Researcher: The starting design is a nanobody against a DUF7718 domain-containing protein from Chloroflexota, numbered sequentially along each chain. How does it sit?

Target sequence: MSETQFIVYLDEAQRNRYRHWHIWRFGEITGFLIQYEAFINEQWYPVVRYDATHGQPHRDVLHPDGSQSKEMYSYYNNAEVVTIGKQDIFRNWQQYRASFEREMER

Starting design: QVQLQESGGGLVQAGGSLRLSCAASGTTSSIDSMGWYRQAPGKEREFVATIIGRGYIIYADSVKGRFTISRDNAKNTVYLQMNSLKPEDTAVYYCAVSLLSGVSRDYWGQGTQVTVSS

Modeller: Structures and outcomes here are all computed predictions, not measurements. The binder lies against the target's strands. In CDR2, Ile52, Tyr56 and Ile58 cover a patch around target Trp21 and Leu33, while framework Phe47 rests on target Ile23. In CDR1, Asp32 forms a salt bridge with target Arg19. CDR3 runs past target Glu3, Gln5 and Ile7.

Researcher: The first candidate has aspartate in place of CDR3 Val103, which makes a backbone-to-backbone hydrogen bond with target Gln5. Is binding enhanced?

Modeller: No, predicted binding is greatly diminished, and no reliable pose emerges. Aspartate has the same backbone groups, so the likely trouble is a charge where the loop meets the target.

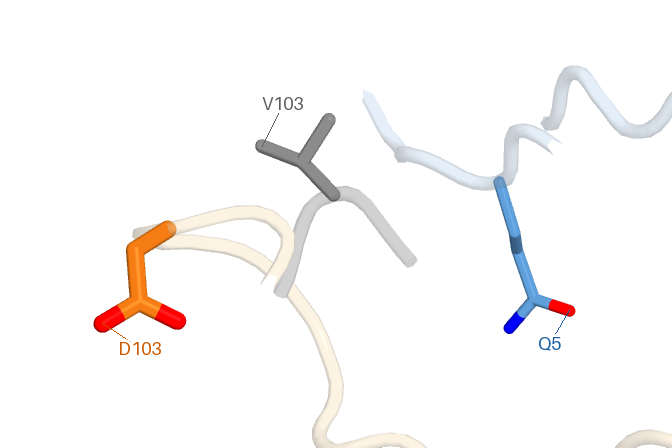
Aspartate in place of Val103 near target Gln5, overlaid on the parent's pose, with the old side chain gray, the new orange and the target blue. Only one of the repeated predictions is pictured each time, with dashes for its possible hydrogen bonds; the discussion ignores those that don't recur across predictions.

Researcher: Will the target be bound less tightly with glutamine in place of Ile52, which lies against target Arg19, Trp21 and Leu33?

Modeller: Yes, far less tightly in the prediction, with no dependable placement. A polar amide probably suits that largely hydrophobic surface poorly.

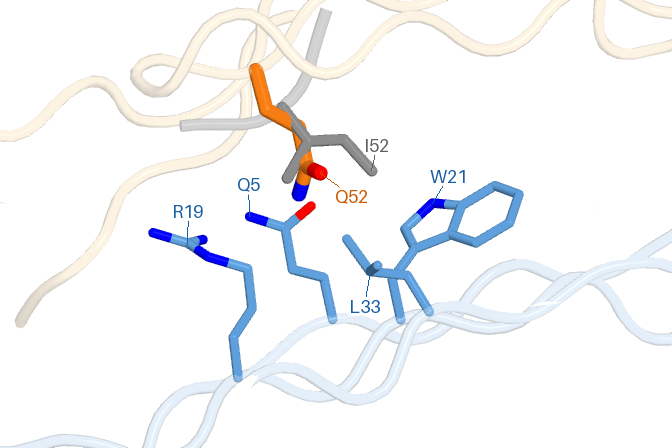
Glutamine in place of Ile52, overlaid on the parent's pose near target Arg19, Trp21 and Leu33.

Researcher: Evaluate tyrosine in place of Ile58, phenylalanine in place of Ser101 and arginine in place of Asp106. Ile58 touches target Trp21, while the two CDR3 residues have no lasting contact.

Modeller: A better binder, as modelled, and the new parent. Tyr58 keeps target Trp21, adds Gly31 and hydrogen-bonds to the Thr30 backbone. Arg106 forms the salt bridge to target Glu3 that binder Arg105 loses, and Phe101 finds no steady partner. Binder Tyr56 and Val103 lose their hydrogen bonds to target Asp51 and Gln5, respectively. No single swap can take the credit.

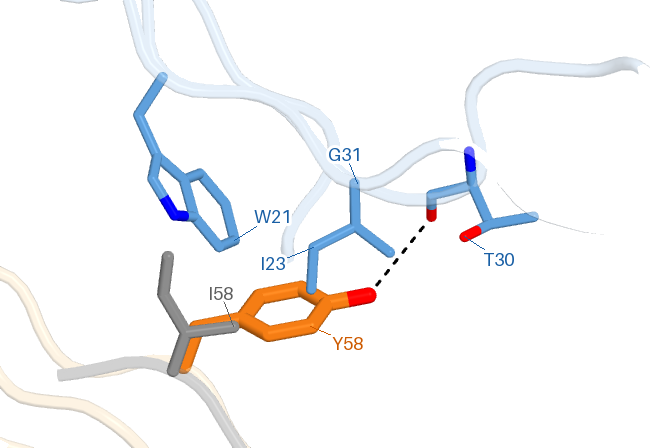
Tyrosine in place of Ile58, with target Trp21, Ile23, Thr30 and Gly31.

Researcher: Now threonine in place of Ile52, asparagine in place of Gly102 and lysine in place of Ser104. Ile52 still covers its patch, Gly102 grazes target Gln5 and Phe6, and Ser104 grazes Gln5. Is binding preserved, improved or reduced?

Modeller: Sharply reduced, by prediction, and the pose becomes uncertain. Another polar residue at 52 is the natural suspect, but the three swaps are not separated.

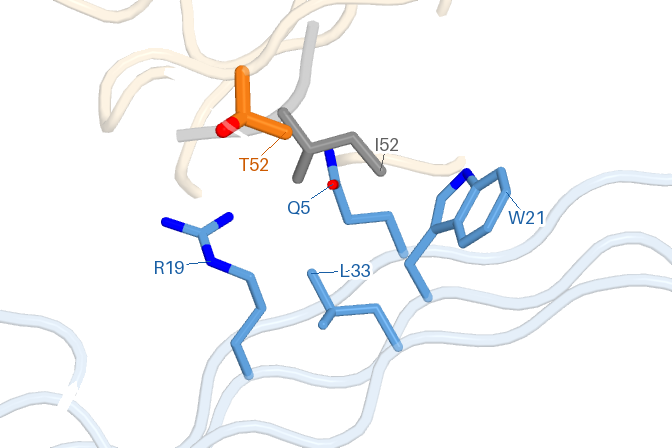
Threonine in place of Ile52, overlaid on the parent's pose near target Arg19, Trp21 and Leu33.

Researcher: Imagine only phenylalanine in place of Tyr56, which rests on target Leu33, Arg49 and Asp51. How would affinity compare?

Modeller: Predicted affinity is higher, and this becomes the parent. Phe56 keeps those neighbours and adds target Trp21 and Thr53. Shedding the hydroxyl plausibly lets the ring settle more fully onto the patch.

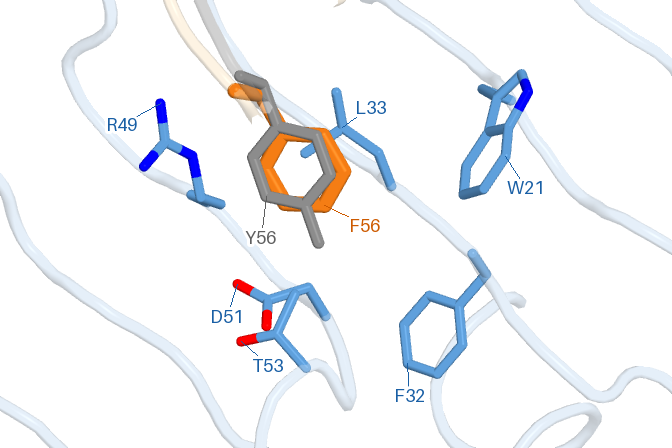
Phenylalanine in place of Tyr56, with target Trp21, Leu33, Arg49, Asp51 and Thr53.

Researcher: Does histidine in place of Asp32, the partner of target Arg19, sacrifice binding strength?

Modeller: Yes, a great deal of predicted strength goes, and no trustworthy pose remains. Histidine lacks the negative charge, which suggests that the salt bridge is an anchor.

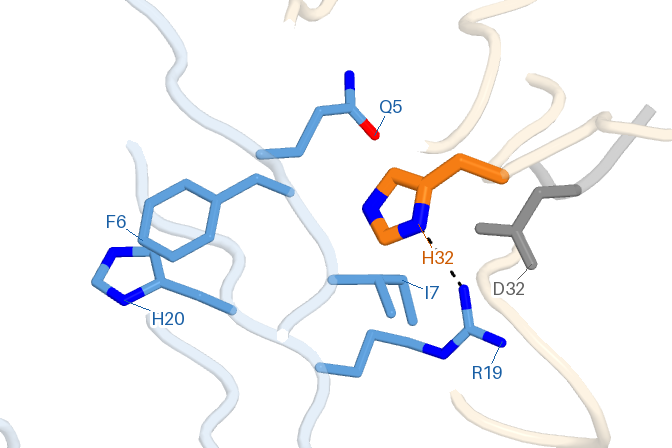
Histidine in place of Asp32, with target Gln5, Ile7 and Arg19.

Researcher: Take glycine in place of both Arg54 and Val103, plus glutamate in place of Ser104. CDR2 Arg54 hydrogen-bonds to the backbone of target Trp44, Val103 now has no steady contact, and Ser104 brushes target Gln5. Is binding enhanced?

Modeller: No, it is predicted to be diminished. Neither glycine holds a contact, though Glu104 meets target Thr4 and binder Phe101 reaches target Tyr9. Two glycines may loosen the loops, but the cause is unresolved.

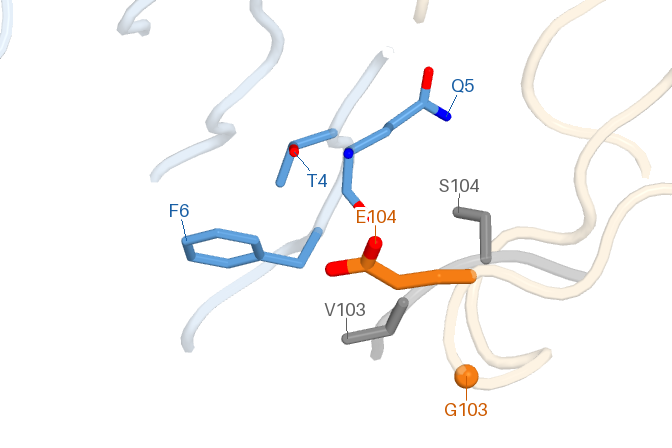
Glutamate in place of Ser104 and glycine in place of Val103, with target Thr4, Gln5 and Phe6.

Researcher: Tyr58 contacts target Trp21, Gly31 and Thr53 and bonds to the Thr30 backbone. Will the target be bound less tightly with glutamate in its place?

Modeller: Yes, much less tightly as computed, without a convincing pose. Isoleucine and tyrosine can both cover target Trp21, whereas a carboxylate there probably gives up water for little return.

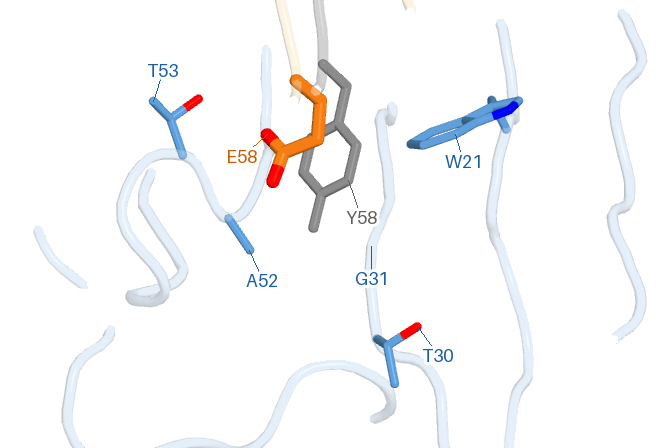
Glutamate in place of Tyr58, with target Trp21, Thr30, Gly31 and Thr53.

Researcher: Evaluate phenylalanine in place of Arg54, with its bond to the target's Trp44 backbone: better, worse or equivalent?

Modeller: About equivalent in the prediction, so the parent stays. Phe54 lies against target Glu37, Trp44 and Pro46, but binder Phe47, Ile52 and Phe56 lose touch with target Trp21, Arg19 and Arg49, respectively. Gains and losses seem to cancel.

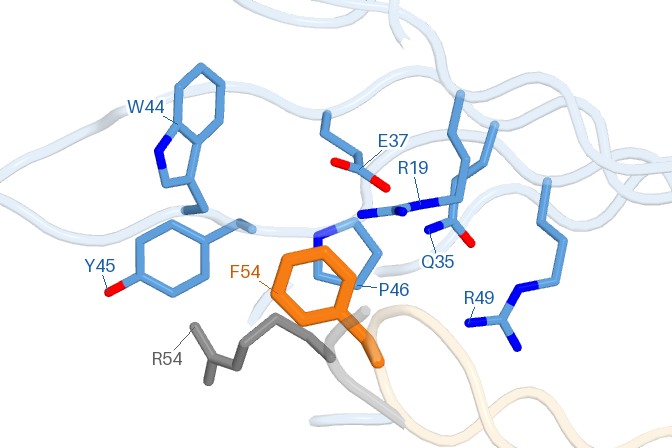
Phenylalanine in place of Arg54, with target Glu37, Trp44, Pro46 and Arg49.

Researcher: And with tryptophan in place of that same Arg54, is binding preserved, improved or reduced?

Modeller: Heavily reduced, the prediction says. Trp54 leans on target Gln35 and Arg49, and binder Ile52 comes off target Leu33. The larger ring may pry CDR2 away from the hydrophobic patch.

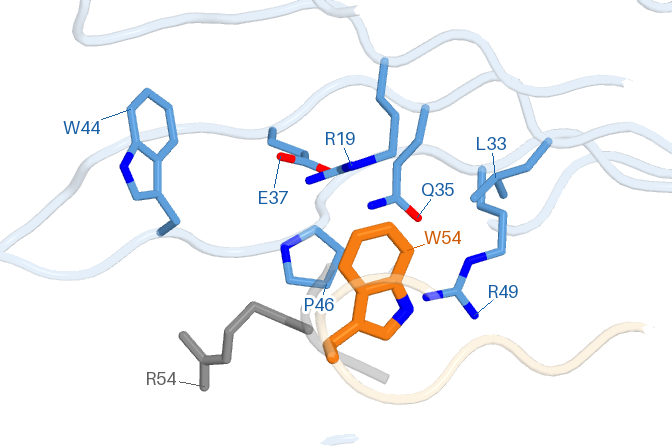
Tryptophan in place of Arg54, with target Leu33, Gln35, Trp44 and Arg49.

Researcher: Imagine just asparagine in place of Gly102, which now only skims target Ile7. How would affinity compare?

Modeller: Computed affinity is higher, making this the parent. Asn102 has no lasting contact itself, but binder Val103 regains a backbone hydrogen bond to target Gln5 and settles against Gln5 and Phe6, while binder Leu100 leaves target Ile7. The benefit probably comes through loop shape. It also suggests that this swap was not the problem when combined with Thr52 and Lys104.

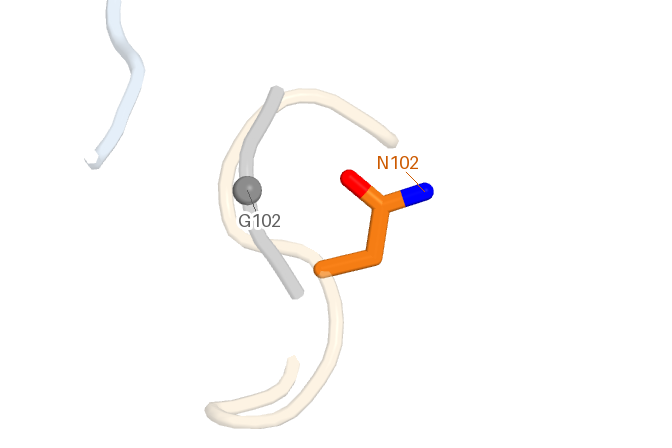
Asparagine in place of Gly102, with the old binder overlaid on the new pose and no target residue near enough to draw.

Researcher: Consider aspartate in place of Ile31, methionine in place of Ile52 and glutamate in place of Ser104. CDR1 Ile31 has no steady contact, Ile52 touches target Arg19, Trp21 and Leu33, and Ser104 now bonds to the target's Gln5 backbone. Is strength sacrificed?

Modeller: Yes, predicted strength falls steeply. Asp31 pairs with target Arg17 and bonds through its backbone to Arg19, but binder Asp32 loses its salt bridge. Met52 misses target Arg19, Glu104 makes only glancing contacts, and binder Val103 releases target Gln5. Binder Ser33 and Leu100 pick up target Gln5 and Ile7, apparently without compensating. Any of the swaps could be responsible.

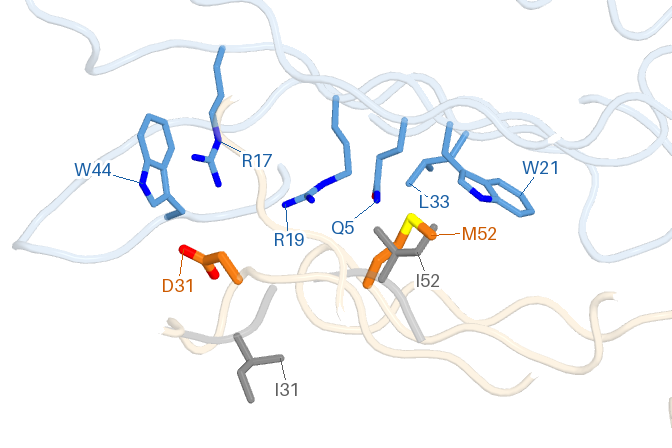
Methionine in place of Ile52 and aspartate in place of Ile31, with target Arg17, Arg19, Trp21 and Leu33.

Researcher: Is binding enhanced by methionine in place of Ile52 alone, on that same three-residue patch?

Modeller: No, modelled binding is strongly diminished. Met52 keeps target Trp21 and Leu33 but loses Arg19. Being hydrophobic seems insufficient, and isoleucine's compact, branched shape probably matters too.

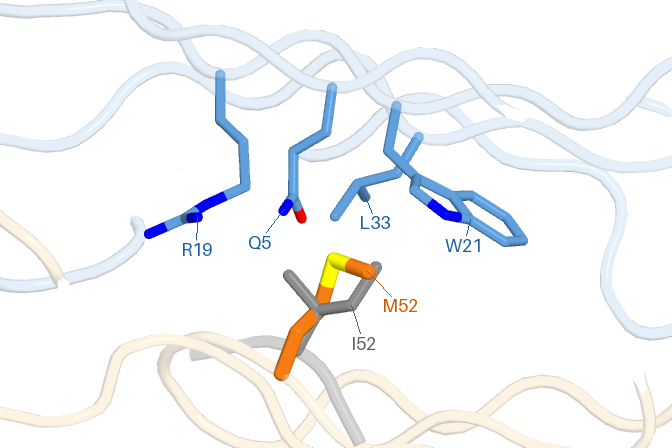
Methionine in place of Ile52, with target Arg19, Trp21 and Leu33.

Researcher: Will the target be bound less tightly with the other two, aspartate in place of the uncommitted Ile31 and glutamate in place of Ser104, which holds the target's Gln5 backbone?

Modeller: Yes, far less tightly by prediction. Asp31 again pairs with target Arg17, and Glu104 has no stable partner. Binder Asp32 loses target Arg19, and binder Val103 loses target Gln5 and Ile7, though binder Leu100 returns to Ile7. Both CDR1 and CDR3 appear unsettled.

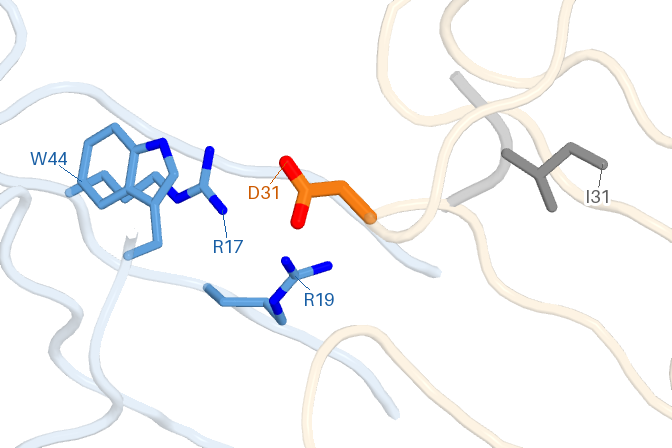
Aspartate in place of Ile31 near target Arg17, Arg19 and Trp44, with the old binder overlaid on the new pose.

Researcher: Evaluate aspartate in place of Ile31 by itself, where the isoleucine holds no contact.

Modeller: A much worse binder, as predicted. The salt bridge to target Arg17 forms, with the same losses at binder Asp32 and Val103 and the same return of Leu100. This swap is damaging even without Glu104, probably because the new pairing pulls the binder away from more valuable contacts.

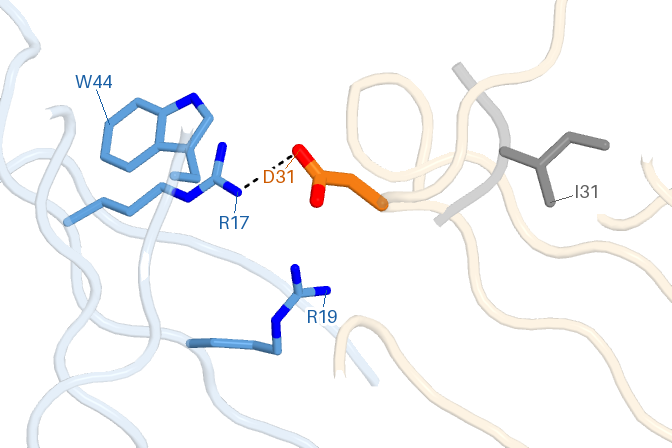
Aspartate in place of Ile31 alone, near target Arg17, Arg19 and Trp44, with the old binder overlaid on the new pose.

Researcher: In this parent, Arg54 bonds through its own backbone to target Arg49. With glycine in its place, is binding preserved, improved or reduced?

Modeller: Predicted binding is preserved, and the parent stays. Gly54 keeps that bond, and binder Gly53 adds a backbone bond to target Gln35. The arginine side chain seems to contribute little here.

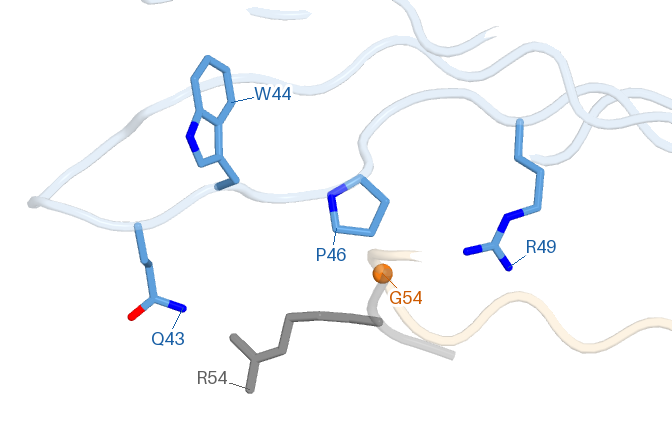
Glycine in place of Arg54, with target Gln43, Trp44, Pro46 and Arg49.

Researcher: Imagine isoleucine in place of CDR2 Thr50, which touches target Trp21, and aspartate in place of Arg54, with its backbone bond to target Arg49. How would affinity compare?

Modeller: Expected affinity is higher, and both swaps are kept. Ile50 offers target Trp21 a more hydrophobic surface. Asp54 forms a salt bridge with target Arg49, hydrogen-bonds to Gln35 and touches Pro46, although it sits near the like-charged Glu37. Binder framework Glu44 also gains a bond to the target's Met1 backbone. Either swap, or both, could explain the gain.

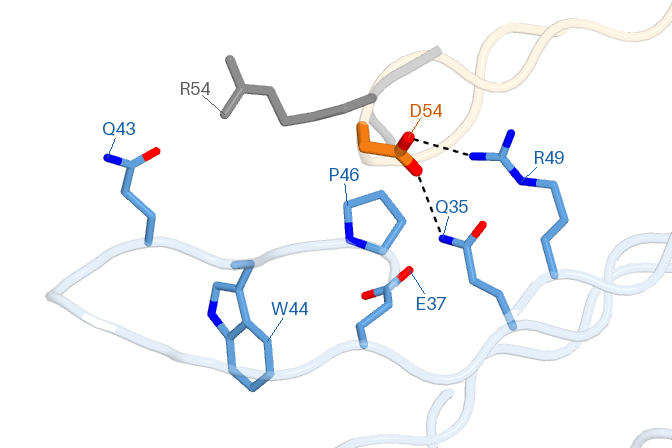
Aspartate in place of Arg54, with target Gln35, Glu37, Pro46 and Arg49.

Researcher: Which design comes out best overall?

Modeller: That last candidate, carrying Ile50, Asp54, Phe56, Tyr58, Phe101, Asn102 and Arg106. It has a confidently modelled interface and is predicted to bind far better than the start.

Final design: QVQLQESGGGLVQAGGSLRLSCAASGTTSSIDSMGWYRQAPGKEREFVAIIIGDGFIYYADSVKGRFTISRDNAKNTVYLQMNSLKPEDTAVYYCAVSLLFNVSRRYWGQGTQVTVSS

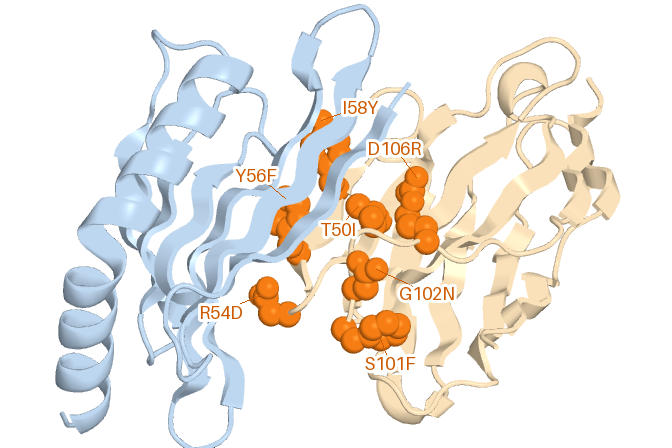
The whole final complex, with the target pale blue, the binder pale orange and side chains that differ from the start as orange spheres.

Researcher: What does this target want from a binder?

Modeller: The predictions favor hydrophobic cover around target Trp21 and Leu33, with isoleucine specifically at binder position 52, phenylalanine at 56 and tyrosine at 58, supported by Phe47 and Ile50. Around that core, they favor binder Asp32 opposite target Arg19. Binder Asp54 facing target Arg49 and binder Arg106 facing target Glu3 also fit, though each arrived with other swaps. In CDR3, they favor Asn102, with Val103 and Ser104 hydrogen-bonded to target Gln5.

They disfavor polar residues or methionine at binder position 52, histidine at 32, tryptophan at 54, and acids at 31, 58 or 103. A new salt bridge can leave predicted binding weaker when it comes at the expense of an established one.